# Nanobody variants against a cytoplasmic protein

The target, a cytoplasmic protein or one domain of it: MRSLEAAFEDLSKSRFRSRFKLRAREQADLDRHGLEVIRGHAARFVSERLAPAEPANDGQQTPMRNHPVFVAQHATATCCRSCLAKWHGIAPHRALTEAEQRYICDVIVAWLEPRHDSSKVELPRQRALF

The starting nanobody, numbered sequentially along its chain: QLQLVETGGGLVKPGGSLRLSCVVSGFDFFILGSMWVRQAPGKELEWVSSIYAFLGITYYEDSVKGRFTISTDNAKNTLYLQMSSLKPEDTAVYYCARRIISLSGKLSTHWGQGTQVTVSS

Predicted structure:
Amino acid sequence: MRSLEAAFEDLSKSRFRSRFKLRAREQADLDRHGLEVIRGHAARFVSERLAPAEPANDGQQTPMRNHPVFVAQHATATCCRSCLAKWHGIAPHRALTEAEQRYICDVIVAWLEPRHDSSKVELPRQRALF
Amino acid sequence: QLQLVETGGGLVKPGGSLRLSCVVSGFDFFILGSMWVRQAPGKELEWVSSIYAFLGITYYEDSVKGRFTISTDNAKNTLYLQMSSLKPEDTAVYYCARRIISLSGKLSTHWGQGTQVTVSS
């Protein structure tokens, strides 16, 4: 595993990874559910599709669209076990540890955070600030 | 335990400048993003600016674009708001907020107690 800072520095240099954007449906899903619910979806997808030692659909473990997590996974190279090895230093051919699964979810959420419309984030009431 | 302390507020004449600082202490978190929010007397909270430093992304509310600059100093875990060409309508309490992810993966938002900025002749 790598630090989030180092991973995102490398990803910023990739034109392929930098071109992924949420479309209207995926954006609406992110805004409606919020990042905590979406992180839960990410944890389930990672656990089911990536975590096994030999996951099904080698190299094609993550759909390309129709969920904000899937788009984020392609943008962050967390979409398949070979990408996890190349971009995140997570070795293939073994089950992902809980720490590795949490790291992958952290990367996904970090990419989604600035794309969650901040004008729709409920600001705390004045008394909650004090 | 994460704590946030804002400094740099004060009284300034129209057209003047101020630099707000927000220092975070207590680590074991990754900072996903940071923002400045203000509240003028008798008004609701208003978002001012956000920064996602690890992605190189900044956002500004329209009325402050070109006058305010948000930045971070990664070595000191410090958030800044450089304010210039200040106007009386910028008078408010300014709060910093940090969006973080804990070691357990829990998302949370932490707020400072605010610093007063007064722009008056």

All structures and binding outcomes here are computed predictions, with no assay behind them.

## CDR2 and CDR3 against the target's helices

Problem: The starting nanobody is the first parent sequence. What does Y59E+R99K, in CDR2 and CDR3, do to it?

Solution: Predicted affinity falls. In the parent, Tyr59 hydrogen-bonds to the backbone of target Pro114, and binder Arg99 forms a salt bridge with target Glu113. The mutant cannot be placed reliably on the target. Lysine keeps the charge but lacks arginine's broad guanidinium group, though either substitution could be responsible.

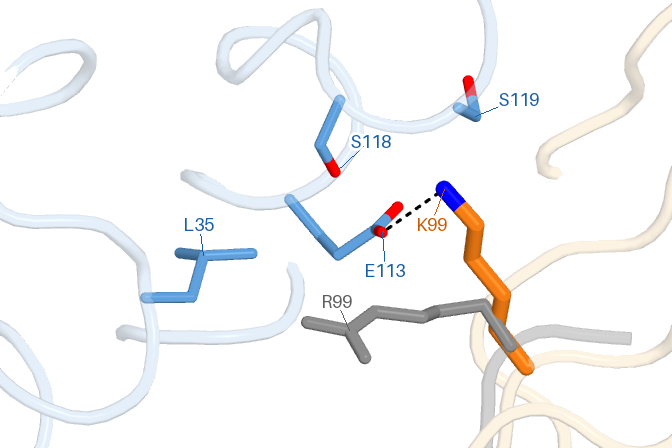
R99K, with the old side chain gray, the new one orange, and target Leu35, Glu113, Ser118 and Ser119 blue. The close-ups each come from a single predicted structure, whose polar contacts are dashed; the text goes by what most predictions agree on, which may be fewer bonds.

Problem: How does the CDR3 substitution L107I fare?

Solution: It brings a steep fall in predicted affinity. Binder Leu107 rests against target Leu35 and Val109, whereas the mutant has no dependable binding mode. Isoleucine is also hydrophobic but branches nearer the backbone, so this patch probably selects for shape.

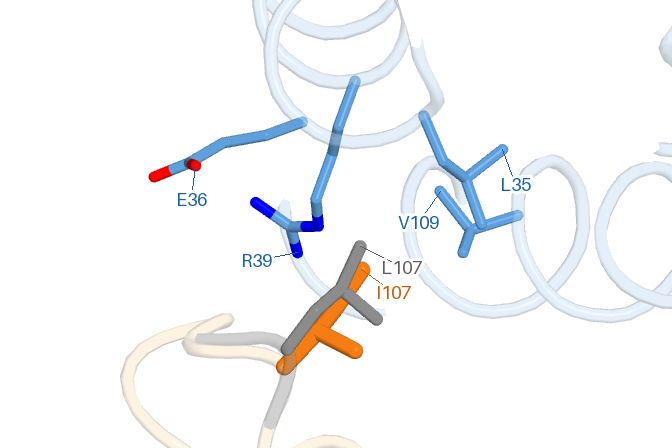
L107I beside target Leu35, Glu36, Arg39 and Val109.

Problem: What follows from R99Y, which puts an aromatic ring in CDR3?

Solution: Predicted affinity falls. Tyrosine cannot reproduce the salt bridge from binder Arg99 to target Glu113, and the mutant's placement is uncertain. This suggests that a positive charge is useful opposite the glutamate.

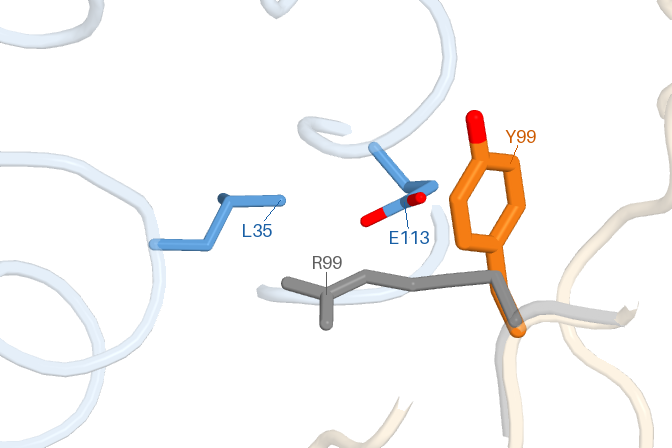
R99Y overlaid on the parent's pose, with target Leu35 and Glu113.

Problem: F54A+L55T shrinks two neighboring CDR2 side chains. What happens?

Solution: The fall in predicted affinity is large. Binder Phe54 lies against target Phe8 and Ala110, and binder Leu55 against target Phe8 and Pro114. No convincing complex emerges for the mutant. The smaller side chains likely leave this hydrophobic surface poorly covered, although their separate effects are unknown.

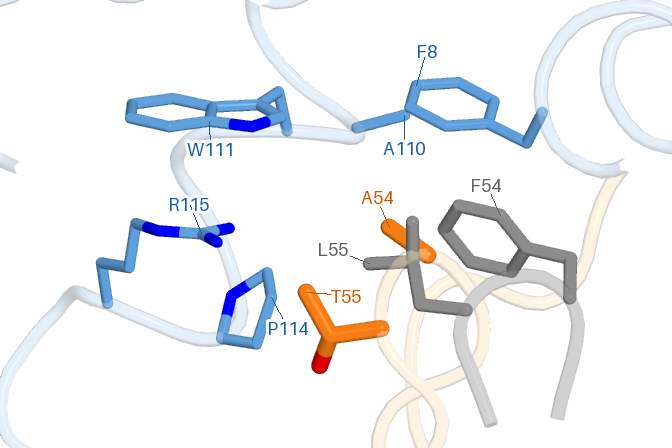
F54A+L55T with target Phe8, Ala110, Trp111, Pro114 and Arg115.

Problem: What is the effect of R99N+L103E, which makes CDR3 more negative?

Solution: Predicted affinity falls sharply, and the mutant's contacts cannot be assigned. Neutral asparagine cannot replace binder Arg99 in the salt bridge to target Glu113. Binder Leu103 only grazes target Arg102, so its share of the loss is unclear.

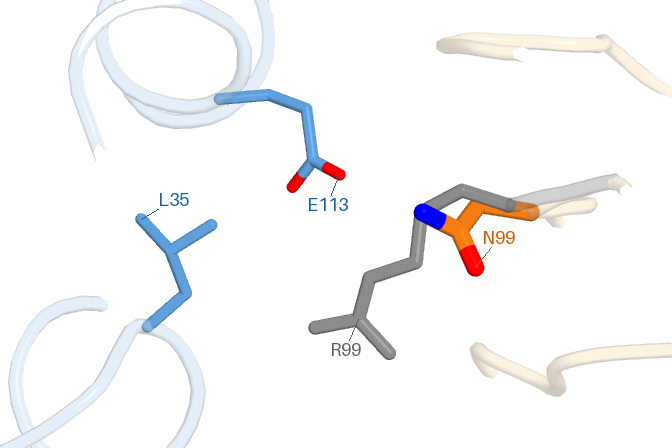
R99N superimposed on the parent's pose, near target Leu35 and Glu113.

Problem: I101K adds a positive charge to CDR3. Which way does the prediction move?

Solution: Predicted affinity falls a long way. Binder Ile101 sits against target Asp106, which might seem a natural partner for lysine, yet the mutant finds no well-defined position. Compact nonpolar packing may matter more here than opposite charges.

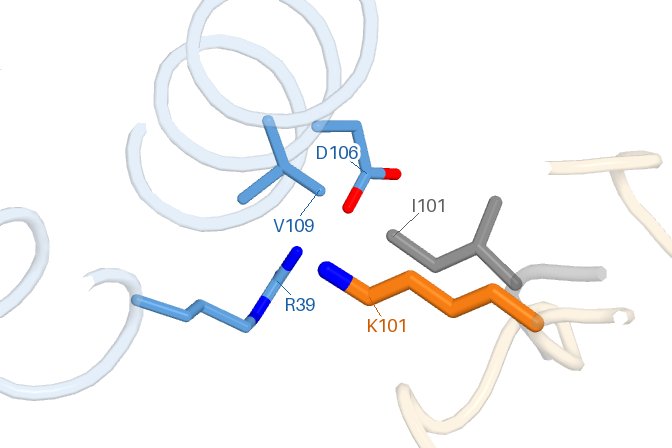
I101K laid onto the parent's pose, with target Arg39, Asp106 and Val109.

## CDR1 and its neighboring loops

Problem: What does F30S, exchanging a CDR1 ring for a small polar group, do?

Solution: Predicted affinity rises, and this mutant becomes the parent sequence. Binder Phe30 leans on target Leu4 and Glu5, while serine makes no lasting contact. Binder Phe54 now takes up those two residues and leaves target Ala110, and the backbone of binder Gly33 gains a hydrogen bond to target Glu113. Removing the ring may let the loops settle more favorably.

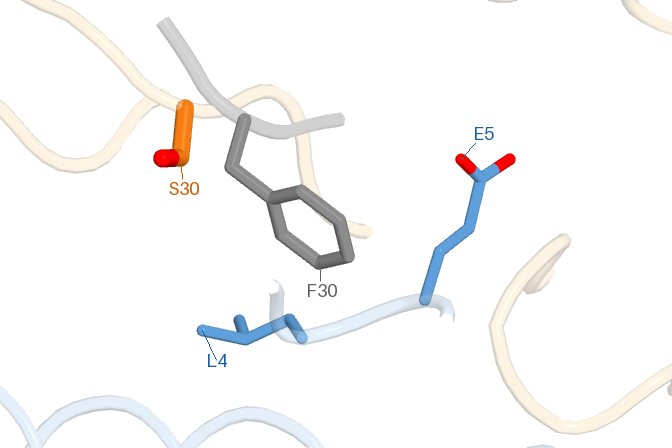
F30S next to target Leu4 and Glu5.

Problem: How does the new parent respond to G33Y+L107R, in CDR1 and CDR3?

Solution: Its predicted affinity falls heavily, with no trustworthy placement for the mutant. Tyrosine may crowd the spot where the backbone of binder Gly33 bonds to target Glu113. Binder Leu107 touches target Leu35, Glu36 and Val109, a partly hydrophobic site that may suit arginine poorly despite the glutamate. Either substitution could account for the result.

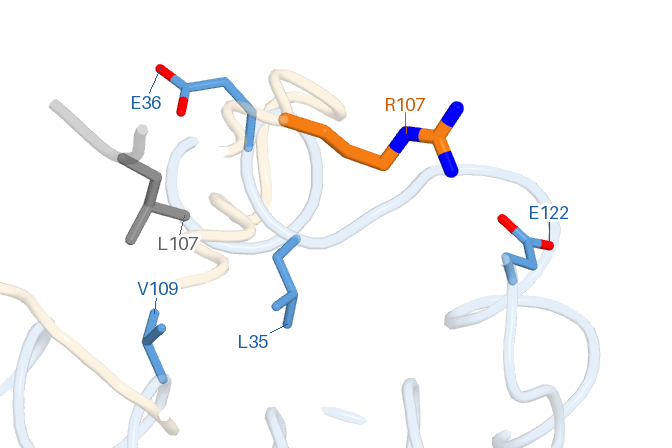
L107R overlaid on the parent's pose, with target Leu35, Glu36, Val109 and Glu122.

Problem: What comes of pairing CDR2 and CDR3 substitutions in L55S+L107I?

Solution: A large fall in predicted affinity follows, and the bound arrangement is unresolved. Serine is probably too small and polar to replace binder Leu55 against target Phe8, Trp111 and Pro114. However, L107I, beside target Leu35 and Val109, is costly alone in the earlier parent, so L55S cannot be judged separately.

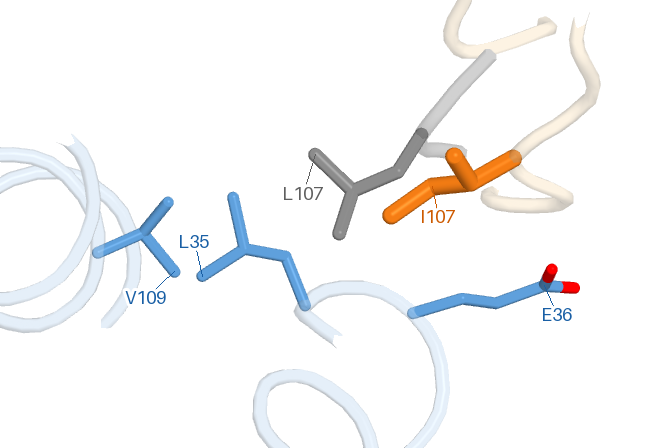
L107I among target Leu35, Glu36 and Val109.

Problem: What does the polar CDR3 substitution L103N do on its own?

Solution: Predicted affinity falls steeply. In this parent, Leu103 has a backbone hydrogen bond with target Arg102, while the mutant lacks a reliable pose. Asparagine offers the same backbone groups, so the contacts do not explain the loss.

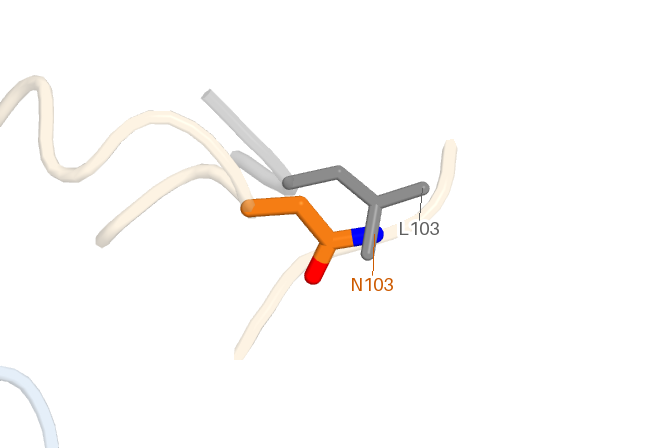
L103N laid onto the parent's pose, with no target residue near enough to draw.

## CDR2, CDR3 and the framework face

Problem: Y52I puts a branched aliphatic side chain in CDR2. What is the result?

Solution: Predicted affinity falls far below the parent's. Binder Tyr52 lies against target Glu113 and Pro114 and hydrogen-bonds to target Asp117. Isoleucine has neither the flat ring nor the hydroxyl, which may be why the mutant has no clear binding mode.

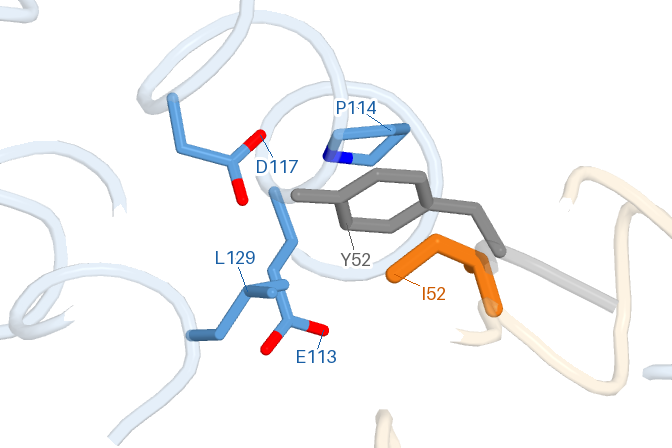
Y52I with target Glu113, Pro114, Asp117 and Leu129.

Problem: How does L55D+S108T, in CDR2 and CDR3, compare with the parent sequence?

Solution: There is a sharp fall in predicted affinity, and the modelled complex is unreliable. Binder Leu55 covers target Phe8, Trp111 and Pro114, where burying a charged aspartate should be costly. Binder Ser108 has no persistent contact, making L55D the likelier cause, though it is not tested alone.

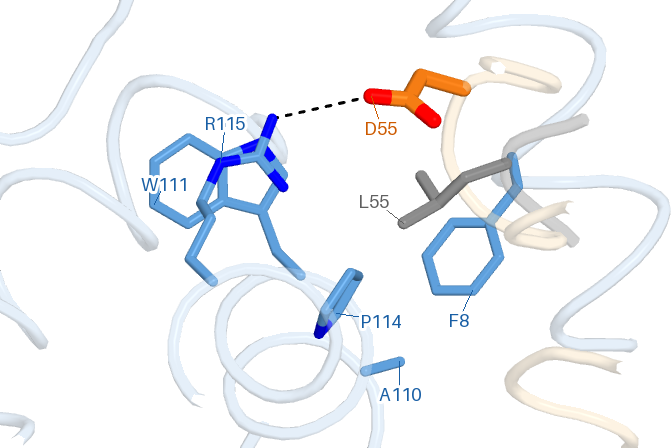
L55D beside target Phe8, Ala110, Trp111, Pro114 and Arg115.

Problem: Y59S+G105V trims a CDR2 side chain and adds one in CDR3. What happens?

Solution: Predicted affinity rises, and both substitutions pass into the parent sequence. Binder Tyr59, by now resting on target Ser118, gives way to a serine that just brushes target Arg127. Where binder Gly105 skims target Arg39, valine makes a backbone hydrogen bond to it and packs against both it and target Arg102.

Elsewhere, binder Arg99 gains a salt bridge to target Asp117 and binder Trp47 meets target Arg127, while binder Val37 and Trp47 lose target Leu123. The new contacts plausibly outweigh the lost ones, but neither substitution can take sole credit.

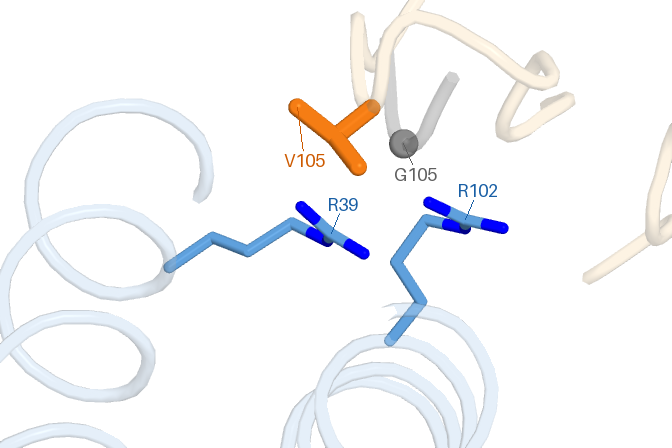
G105V with target Arg39 and Arg102.

Problem: What is the effect of removing one CDR2 hydroxyl with S50A?

Solution: Predicted affinity falls greatly. Binder Ser50 has no consistent contact with the target, yet the mutant cannot be positioned with confidence. The contacts offer no explanation, though the hydroxyl might support the nanobody's own structure.

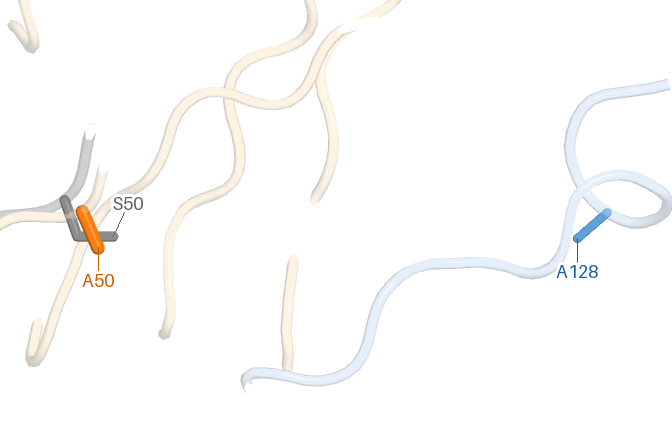
S50A near target Ala128.

Problem: S30T+V105G adds a methyl group in CDR1 and restores the CDR3 glycine. How does it fare?

Solution: A rise in predicted affinity makes this mutant the parent sequence. Binder Ser30 lightly touches target Asp106, and threonine also grazes target Leu4. Glycine gives up valine's hydrogen bond and packing, keeping only a faint contact with target Arg39, while binder Ile101 gains target Val109. The valine's contacts thus appear dispensable, although the source of the gain is not isolated.

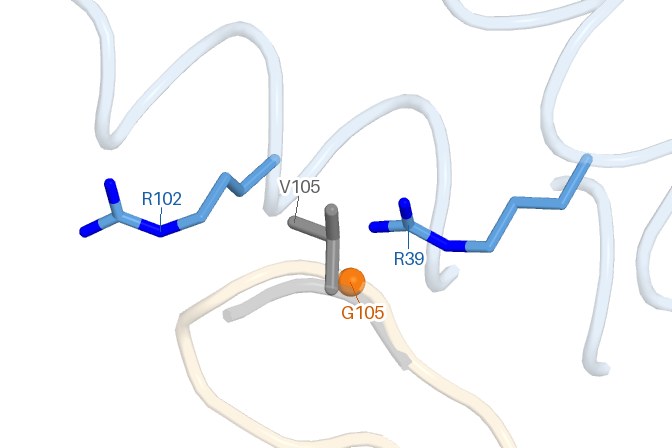
V105G beside target Arg39 and Arg102.

Problem: What does M35F+L103N, in CDR1 and CDR3, do to this parent?

Solution: Predicted affinity falls sharply, and the nanobody shifts on the target. Binder Met35 nestles against target Leu129 and Phe130, whereas phenylalanine holds no stable contact. The backbone hydrogen bond from binder Leu103 to target Arg102 dwindles to a slight touch with asparagine. Binder Val37 and Trp47 lose target Leu129 and Arg127, respectively, and binder Tyr52 loses its hydrogen bond to target Asp117. Since L103N alone is damaging in an earlier parent, the cost of M35F is uncertain.

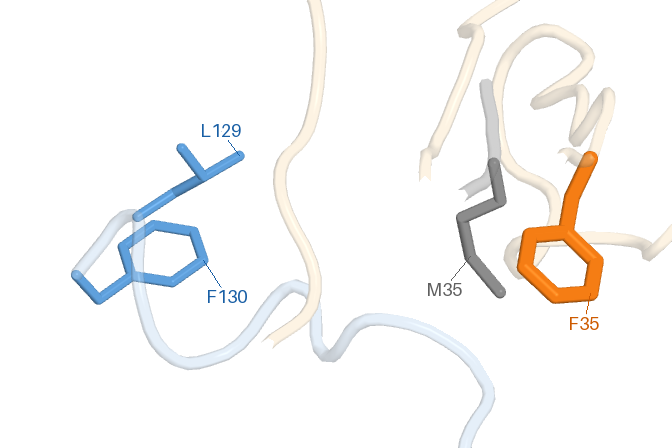
M35F with target Leu129 and Phe130.

## The whole interface

The best design is the S30T+V105G mutant, which differs from the start by F30T+Y59S. Its predicted affinity is far higher than the starting nanobody's, and its interface is modelled with confidence.

Its sequence: QLQLVETGGGLVKPGGSLRLSCVVSGFDFTILGSMWVRQAPGKELEWVSSIYAFLGITSYEDSVKGRFTISTDNAKNTLYLQMSSLKPEDTAVYYCARRIISLSGKLSTHWGQGTQVTVSS

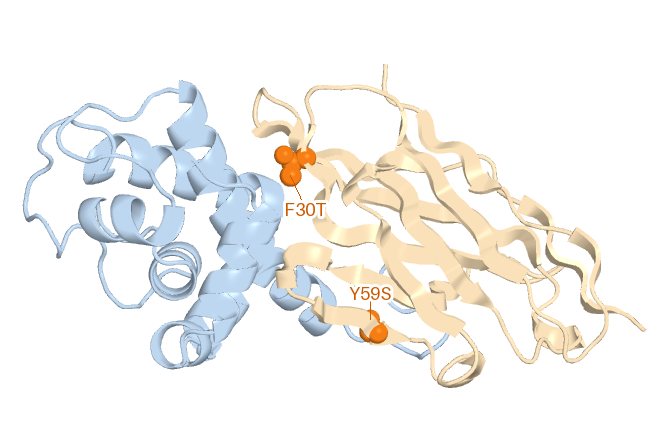
The final complex, with the target pale blue, the binder pale orange, and the side chains changed by F30T+Y59S as orange spheres.

The predictions favor hydrophobic side chains on the target's helices. Binder Phe54 and Leu55 together cover target Leu4, Phe8, Trp111 and Pro114. In CDR3, Ile101 meets target Asp106 and Val109, and binder Leu107 meets target Leu35 and Arg39. Binder Met35, Val37, Leu45 and Trp47 add packing around Leu129 in the target's loop.

For target Glu113 and Asp117, the favored partners are a positive arginine at binder position 99 and a hydrogen-bonding aromatic at 52, with the backbone of binder Gly33 also reaching the glutamate. A small polar residue is preferred to phenylalanine at binder position 30, and serine is accommodated at 59.

In the binder, the predictions argue against removing the charge at 99, adding lysine at 101 or replacing the ring at 52 with isoleucine. Paired substitutions also suggest avoiding small or polar residues at 54 and 55. Even modest substitutions deserve caution, as L107I, L103N and S50A each sharply lower predicted affinity.